Side-chain swaps in a minibinder against BolA-like protein 2

The target is BolA-like protein 2 from Lygus hesperus.

Target sequence: MAITAEHLHQVLHKGIKYNNLIIQDITNPNCGTSFNIYMCSPTFDSLNMVKRHRMVYSILENEMPNIHALTLKLWSTEEWPRNSASIPTHLLNSDYGPSNGQDSNM

Starting binder sequence: QDEDDVLDKIKKLEITLILDEAEVEDGGGKKKTYRARMIVVYEGKDGEQDTVLFISADVDVDADDSEPSYGQRKIRIELFDELEKYLARVLKKQ

Computed backbone of the complex, before any changes:
Amino acid sequence: MAITAEHLHQVLHKGIKYNNLIIQDITNPNCGTSFNIYMCSPTFDSLNMVKRHRMVYSILENEMPNIHALTLKLWSTEEWPRNSASIPTHLLNSDYGPSNGQDSNM
Amino acid sequence: QDEDDVLDKIKKLEITLILDEAEVEDGGGKKKTYRARMIVVYEGKDGEQDTVLFISADVDVDADDSEPSYGQRKIRIELFDELEKYLARVLKKQ
């Protein structure tokens, strides 16, 4: 059973408060299920970057066995404006966009 | 404790974790191997960016699938411990 971006979104939505969450499915035929995840969270405002990554991998603990490759980019509230420019524009216009996804509101 | 203070200085950290498993018949039984590759891009002093790779592997000689995620979780945790030690050492020498 393949893990979907929608499933990952639901798990993260339940596990952590966030302002922005974008999940890019980068699975291709030559490798297993793969994702890029971009997240901005006020929870990260008080965490160093290593702790941010540990937290997200812990939230995804049950999903990790079914994911071949995962790349995380995790930003605090202060870091988001300057780092979000690096996100591919077409992902910002997707169903997981700010506020219009409604899943970003807790 | 001292590692936490140094880790607060990290300005950029991007981690790609790649997980593999394979089953091999060897030594009179089935073995399940787990391998994790952690590719880390981080920003050190004065905006210098560097990339480092960590690899860990483990073997479960009784591959019965009762806890298929345990080996992967174990090596993932070991890689994060190794990463913290590495970053603390590199950033502390600054």

Every structure and change in binding described here is a computed prediction, not a measurement.

1. The starting binder is the first working design. Its Leu19 touches target Met64 and pairs backbones with His68, its Phe80 lies against target His53, Arg54 and Tyr57, and its Glu84 meets target Val50 and Arg54. Is a candidate with p.Leu19Ile, p.Phe80Asn and p.Glu84Leu a poorer binder? Yes, it is predicted to be far poorer. It cannot be placed reliably on the target. Losing an aromatic ring and the Glu84 salt bridge may matter, but no single swap can be blamed.

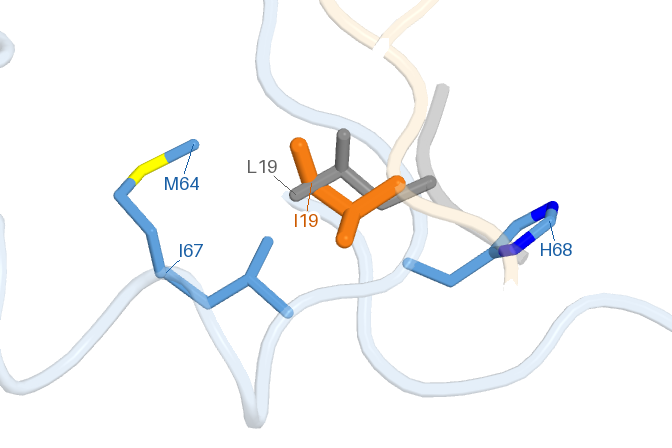
The p.Leu19Ile swap, with the old side chain in gray, the new one in orange, and target Met64, Ile67 and His68 in blue. Only one of the repeated predictions is pictured each time, with dashes for its possible hydrogen bonds; the text goes by what most predictions agree on, which may be fewer bonds.

2. Arg73, in the binder's second helix, forms a salt bridge with target Glu61. Does p.Arg73Ala gain or lose affinity compared with the working design? It loses predicted affinity. Alanine makes no lasting contact, and a new hydrogen bond from binder Asp20 to target His68 apparently cannot replace the charge pair.

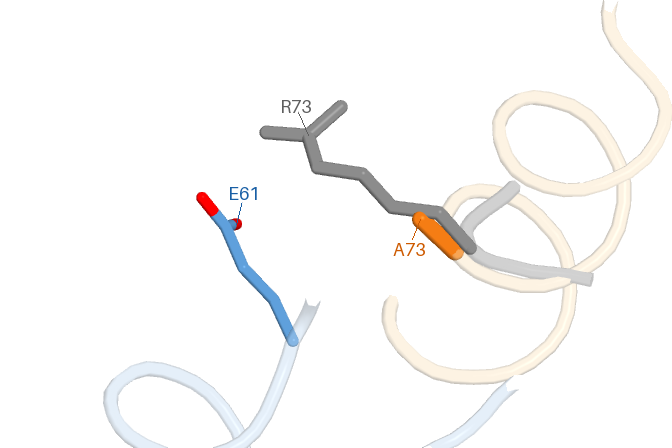
The p.Arg73Ala swap beside target Glu61.

3. Binder Phe80, in the same helix, rests on target His53, Arg54 and Tyr57. Would p.Phe80Trp be a gain or a loss for binding? Neither one, as modelled, so it is not kept. Tryptophan covers the same three residues, though a backbone hydrogen bond to target Arg54 disappears. The patch seems to accept either ring.

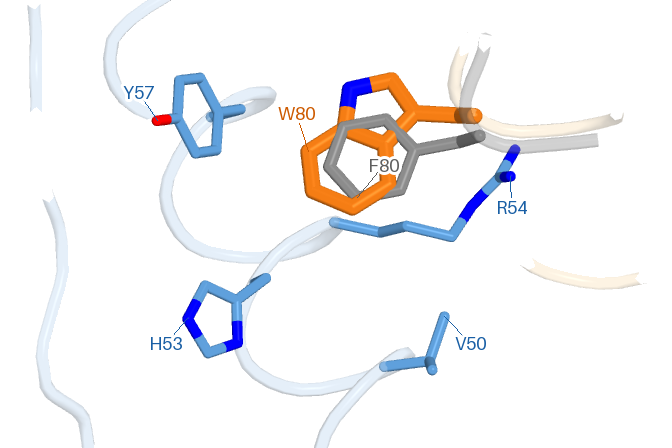
The p.Phe80Trp swap among target Val50, His53, Arg54 and Tyr57.

4. In the binder's first strand, Lys11 grazes target Met49 and Leu19 pairs with target His68, while binder loop residue Asp65 has no stable partner. Does a candidate with p.Lys11Asn, p.Leu19Pro and p.Asp65Ala bind more tightly than the working design? No; predicted binding is far weaker. Pro19 loses contact, and the binder strand also loses hydrogen bonds to target Thr71 and Leu72. Proline, which lacks a backbone NH, is the likeliest cause, though this candidate does not isolate it.

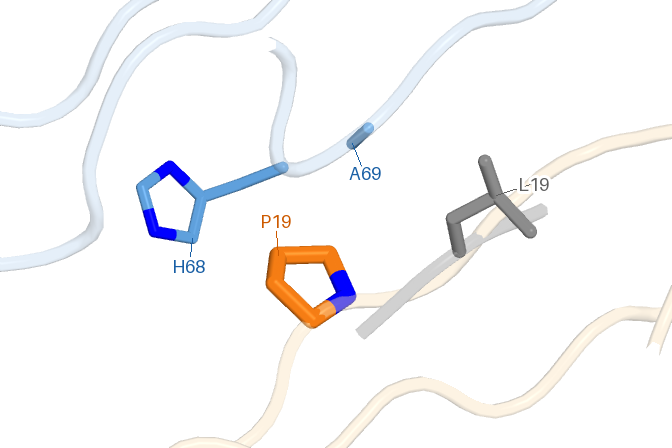
The p.Leu19Pro swap near target His68 and Ala69, with the old binder laid onto the new pose.

5. Ile77, in the binder's second helix, only brushes target Arg54. Is the p.Ile77Tyr candidate a poorer binder than the working design? No, it is predicted to be about equivalent, and it is set aside. Tyrosine adds a hydrogen bond to target Glu61, perhaps offset by contacts lost elsewhere with target Met64 and Arg54.

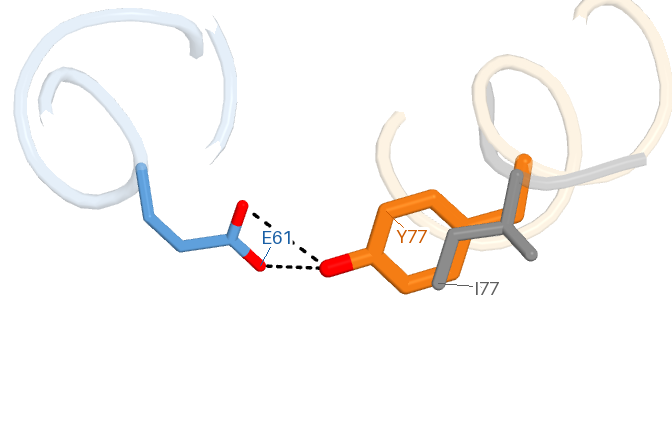
The p.Ile77Tyr swap beside target Glu61.

6. Ile15, in the binder's first strand, sits against target His53 and pairs backbones with Leu72. Does p.Ile15Tyr gain or lose affinity? It loses affinity in the model. Tyrosine leans on target Tyr57 and gives up both original contacts, which suggests that the ring is too bulky to let the strand lie in place.

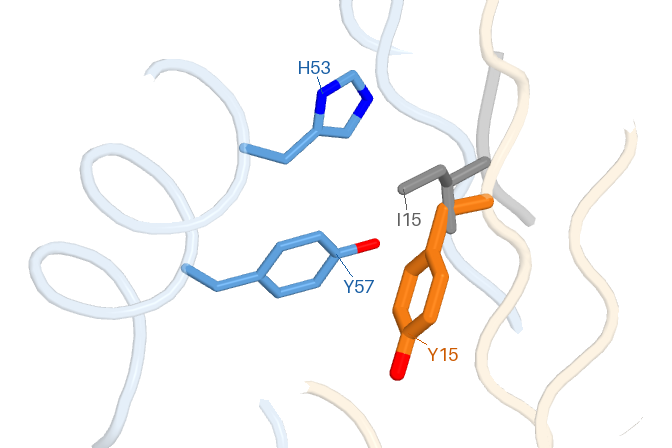
The p.Ile15Tyr swap with target His53 and Tyr57.

7. Ile10, in a binder loop, nestles against target Met49. Would p.Ile10Phe be a gain or a loss for binding? A large predicted loss. Phenylalanine hardly reaches that methionine. A flat ring may fit less well than a compact, branched chain, although this one contact does not fully explain the size of the drop.

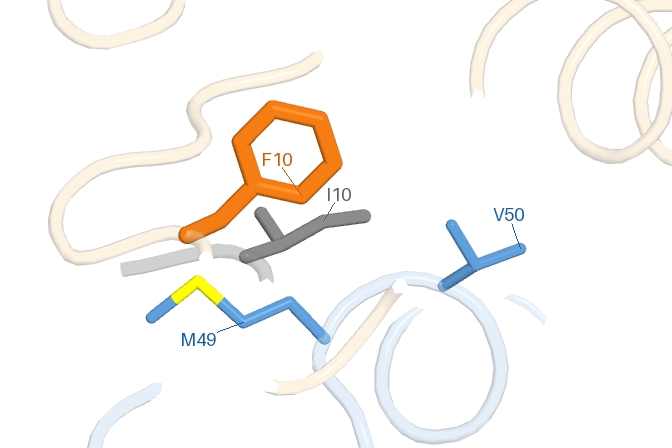
The p.Ile10Phe swap near target Met49 and Val50.

8. Asp4, in the binder's first helix, skims target Asn48 and Lys51. Does the p.Asp4Trp candidate bind more tightly than the working design? No, computed binding is essentially unchanged, and aspartate stays. Tryptophan lies against target Lys51, but this contact, probably at the rim of the interface, seems to add little.

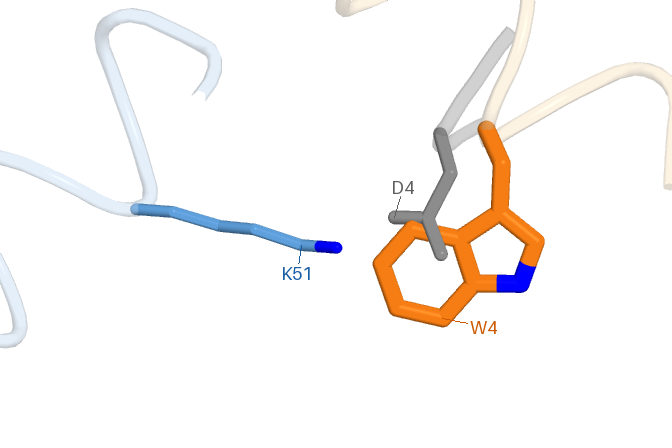
The p.Asp4Trp swap beside target Lys51.

9. Gln72, in the binder's second helix, touches target Pro65. Is the p.Gln72Val candidate a poorer binder? No, it is predicted to be a better one, and it becomes the working design. Valine keeps the contact, while the binder's first strand gains contacts with target Tyr57 and Thr71. A small nonpolar side chain plausibly suits the proline ring better than a long polar one.

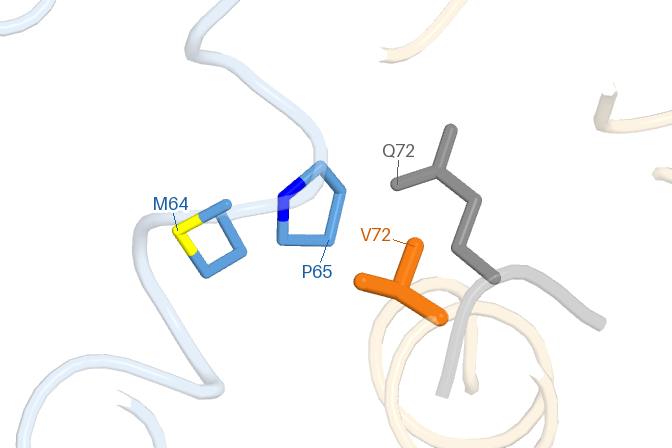
The p.Gln72Val swap with target Met64 and Pro65.

10. In the working design, Asp8 of the first helix hydrogen-bonds to target Asn48. Does p.Asp8Asn gain or lose affinity? It is expected to lose affinity. The hydrogen bond fades to a glancing touch, and binder Ile15 loses its hold on target Tyr57, despite new contacts elsewhere. The charged carboxylate may be a better acceptor here than the neutral amide.

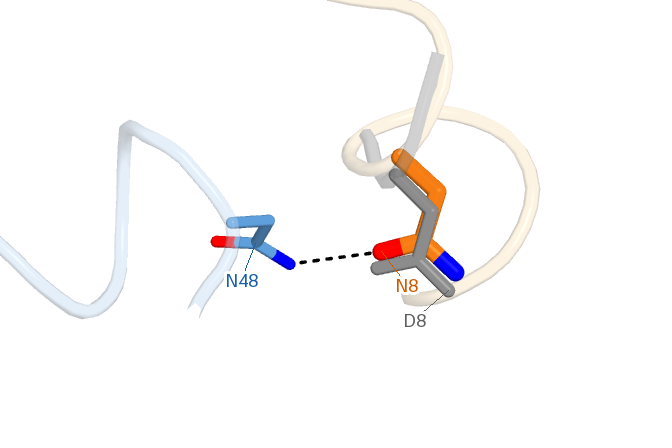
The p.Asp8Asn swap beside target Asn48.

11. Binder Ile15 contacts target His53, Tyr57 and Leu72, binder Leu17 contacts target Tyr57, Met64 and Leu70, and binder loop residue Lys30 has no regular partner. Would p.Ile15Thr, p.Leu17Met and p.Lys30Gly together be a gain or a loss? A predicted gain, and all three enter the working design. Thr15 hydrogen-bonds to target His53 and Tyr57, Met17 still rests on target Tyr57 and Met64, and both keep their backbone pairing. Gly30 stays unengaged. Threonine may help by adding a hydroxyl to a branched, strand-friendly shape, but the swaps cannot be credited separately.

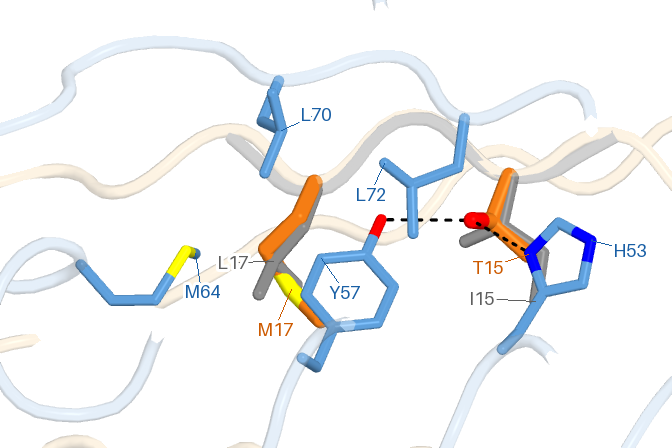
The p.Ile15Thr and p.Leu17Met swaps with target His53, Tyr57, Met64, Leu70 and Leu72.

12. Binder Lys11 makes only faint contact with target Met49. Does p.Lys11Asn alone make the working design bind more tightly? No, modelled binding is about the same, and the swap is dropped. Asparagine touches just as lightly, which suggests it contributed little to the result for candidate 4.

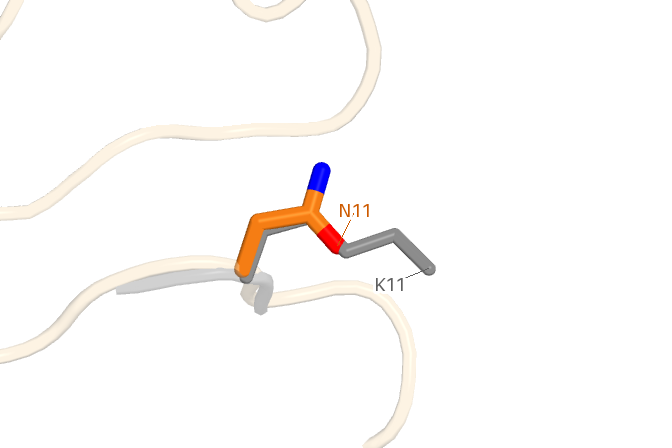
The p.Lys11Asn swap, with no target residue close enough to be drawn.

13. Binder Ile18 brushes target His68 and Ala69. Binder Arg76 lies on target Tyr57 and Ser58 and forms a salt bridge with Glu61, while binder Phe80 covers target Val50, His53, Arg54 and Tyr57. Is a candidate with p.Ile18Glu, p.Arg76Met and p.Phe80Tyr a poorer binder? Yes, far poorer by prediction. Glu18 remains marginal, Met76 retains only target Tyr57, and Tyr80 loses target Val50 and a backbone hydrogen bond to Arg54. The missing salt bridge is a plausible cause, though the other swaps may contribute.

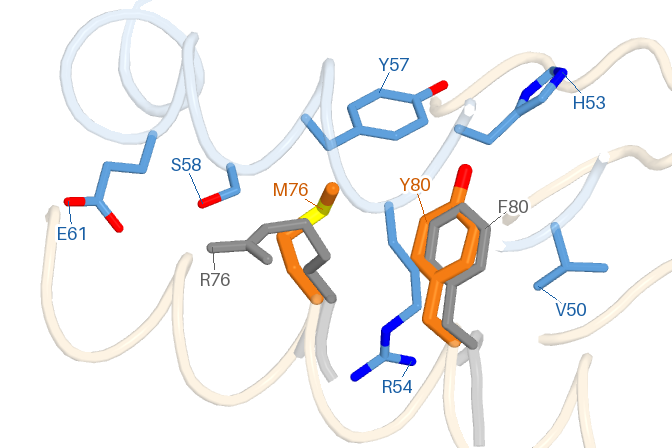
The p.Phe80Tyr and p.Arg76Met swaps with target Val50, His53, Arg54, Tyr57, Ser58 and Glu61.

14. Ser69, early in the binder's second helix, touches target Glu61. Does p.Ser69Val gain or lose affinity compared with the working design? It gains predicted affinity and is carried forward. Valine reaches target Pro65 as well as Glu61, probably extending the nonpolar cover that binder Val72 gives the proline.

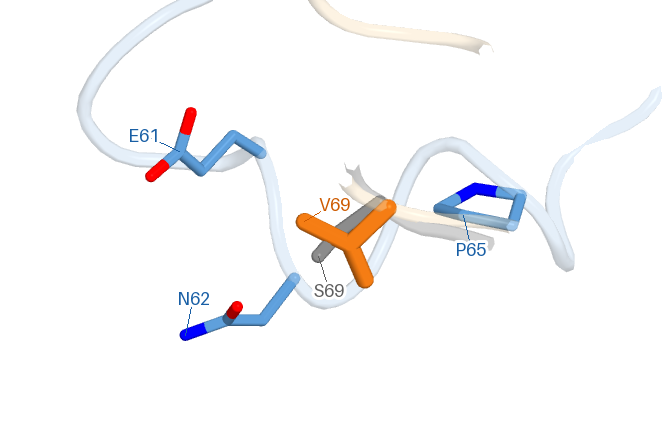
The p.Ser69Val swap with target Glu61, Asn62 and Pro65.

15. Binder Leu19 now rests on target Pro65 and still pairs backbones with His68. Would p.Leu19Pro alone be a gain or a loss for binding? A large loss in the model. Proline touches target Met64, but the hydrogen bonds to His68 vanish. As in candidate 4, disrupted strand pairing is the likely reason.

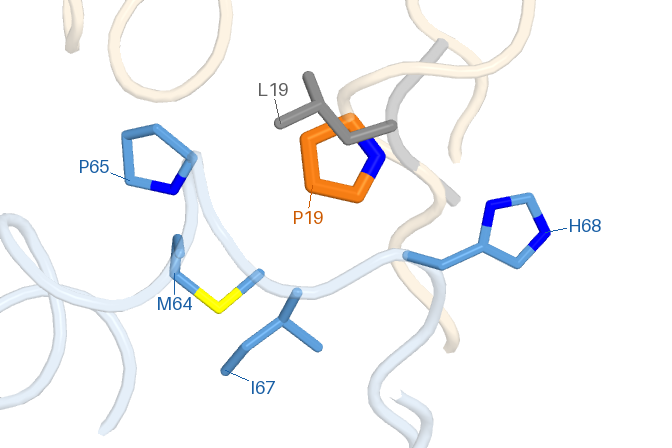
The p.Leu19Pro swap with target Met64, Pro65, Ile67 and His68.

16. Arg37, in the binder's second strand, has no persistent contact with the target. Does the p.Arg37Thr candidate bind more tightly than the working design? No; computed binding is weaker. Threonine has no such contact either, so the interface does not explain this result.

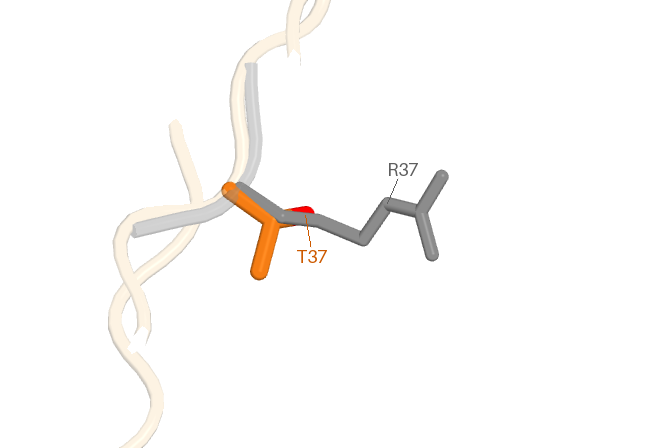
The p.Arg37Thr swap, with no target residue near enough to show.

17. Leu13, in the binder's first strand, sits against target Met49, Val50 and His53, with a backbone hydrogen bond to the histidine. Is the p.Leu13Asp candidate a poorer binder? Yes, it is predicted to be far poorer. No trustworthy bound arrangement emerges, probably because burying a charge against this largely nonpolar patch is costly.

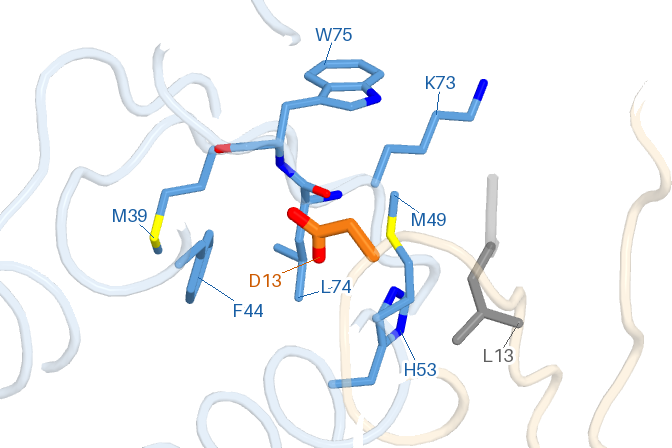
The p.Leu13Asp variant laid onto the earlier design's pose, with target residues including Phe44, Met49, His53 and Leu74.

The best design overall is candidate 14, which carries p.Ile15Thr, p.Leu17Met, p.Lys30Gly, p.Ser69Val and p.Gln72Val. It is predicted to bind far better than the starting binder, and its interface is modelled with confidence.

Final binder sequence: QDEDDVLDKIKKLETTMILDEAEVEDGGGGKKTYRARMIVVYEGKDGEQDTVLFISADVDVDADDSEPVYGVRKIRIELFDELEKYLARVLKKQ

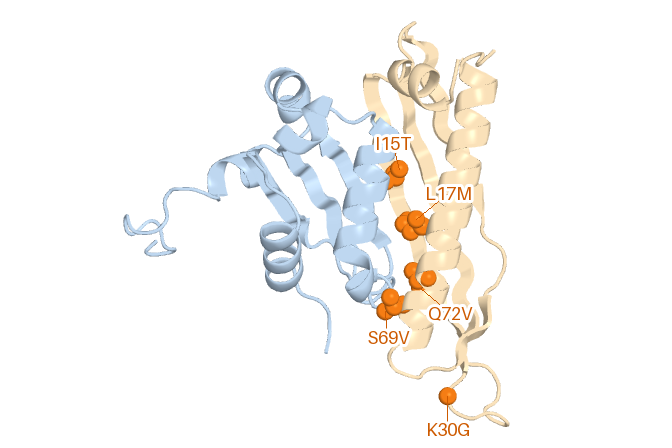
The whole final complex, with the target in pale blue, the binder in pale orange, and side chains that differ from the start as orange spheres.

The predictions favor a binder strand whose positions 15, 17 and 19 pair with the backbone of target Leu72, Leu70 and His68. Threonine at 15 and methionine at 17 do well together, alongside leucine at 19. Nearby, binder Ile10 and Leu13 supply aliphatic side chains for target Met49, and aspartate is preferred to asparagine at binder position 8.

On the binder's second helix, the predictions favor valines at 69 and 72 against target Pro65, arginines at 73 and 76 facing target Glu61, and phenylalanine or tryptophan at 80 over target His53, Arg54 and Tyr57. Binder Asp81 and Glu84 pair with target Arg54, though neither is tested alone. In the binder, the modelled results argue against proline at 19, a negative charge at 13, bulky rings at 10 or 15, and giving up the salt bridges to target Glu61 or the arginine at binder position 37.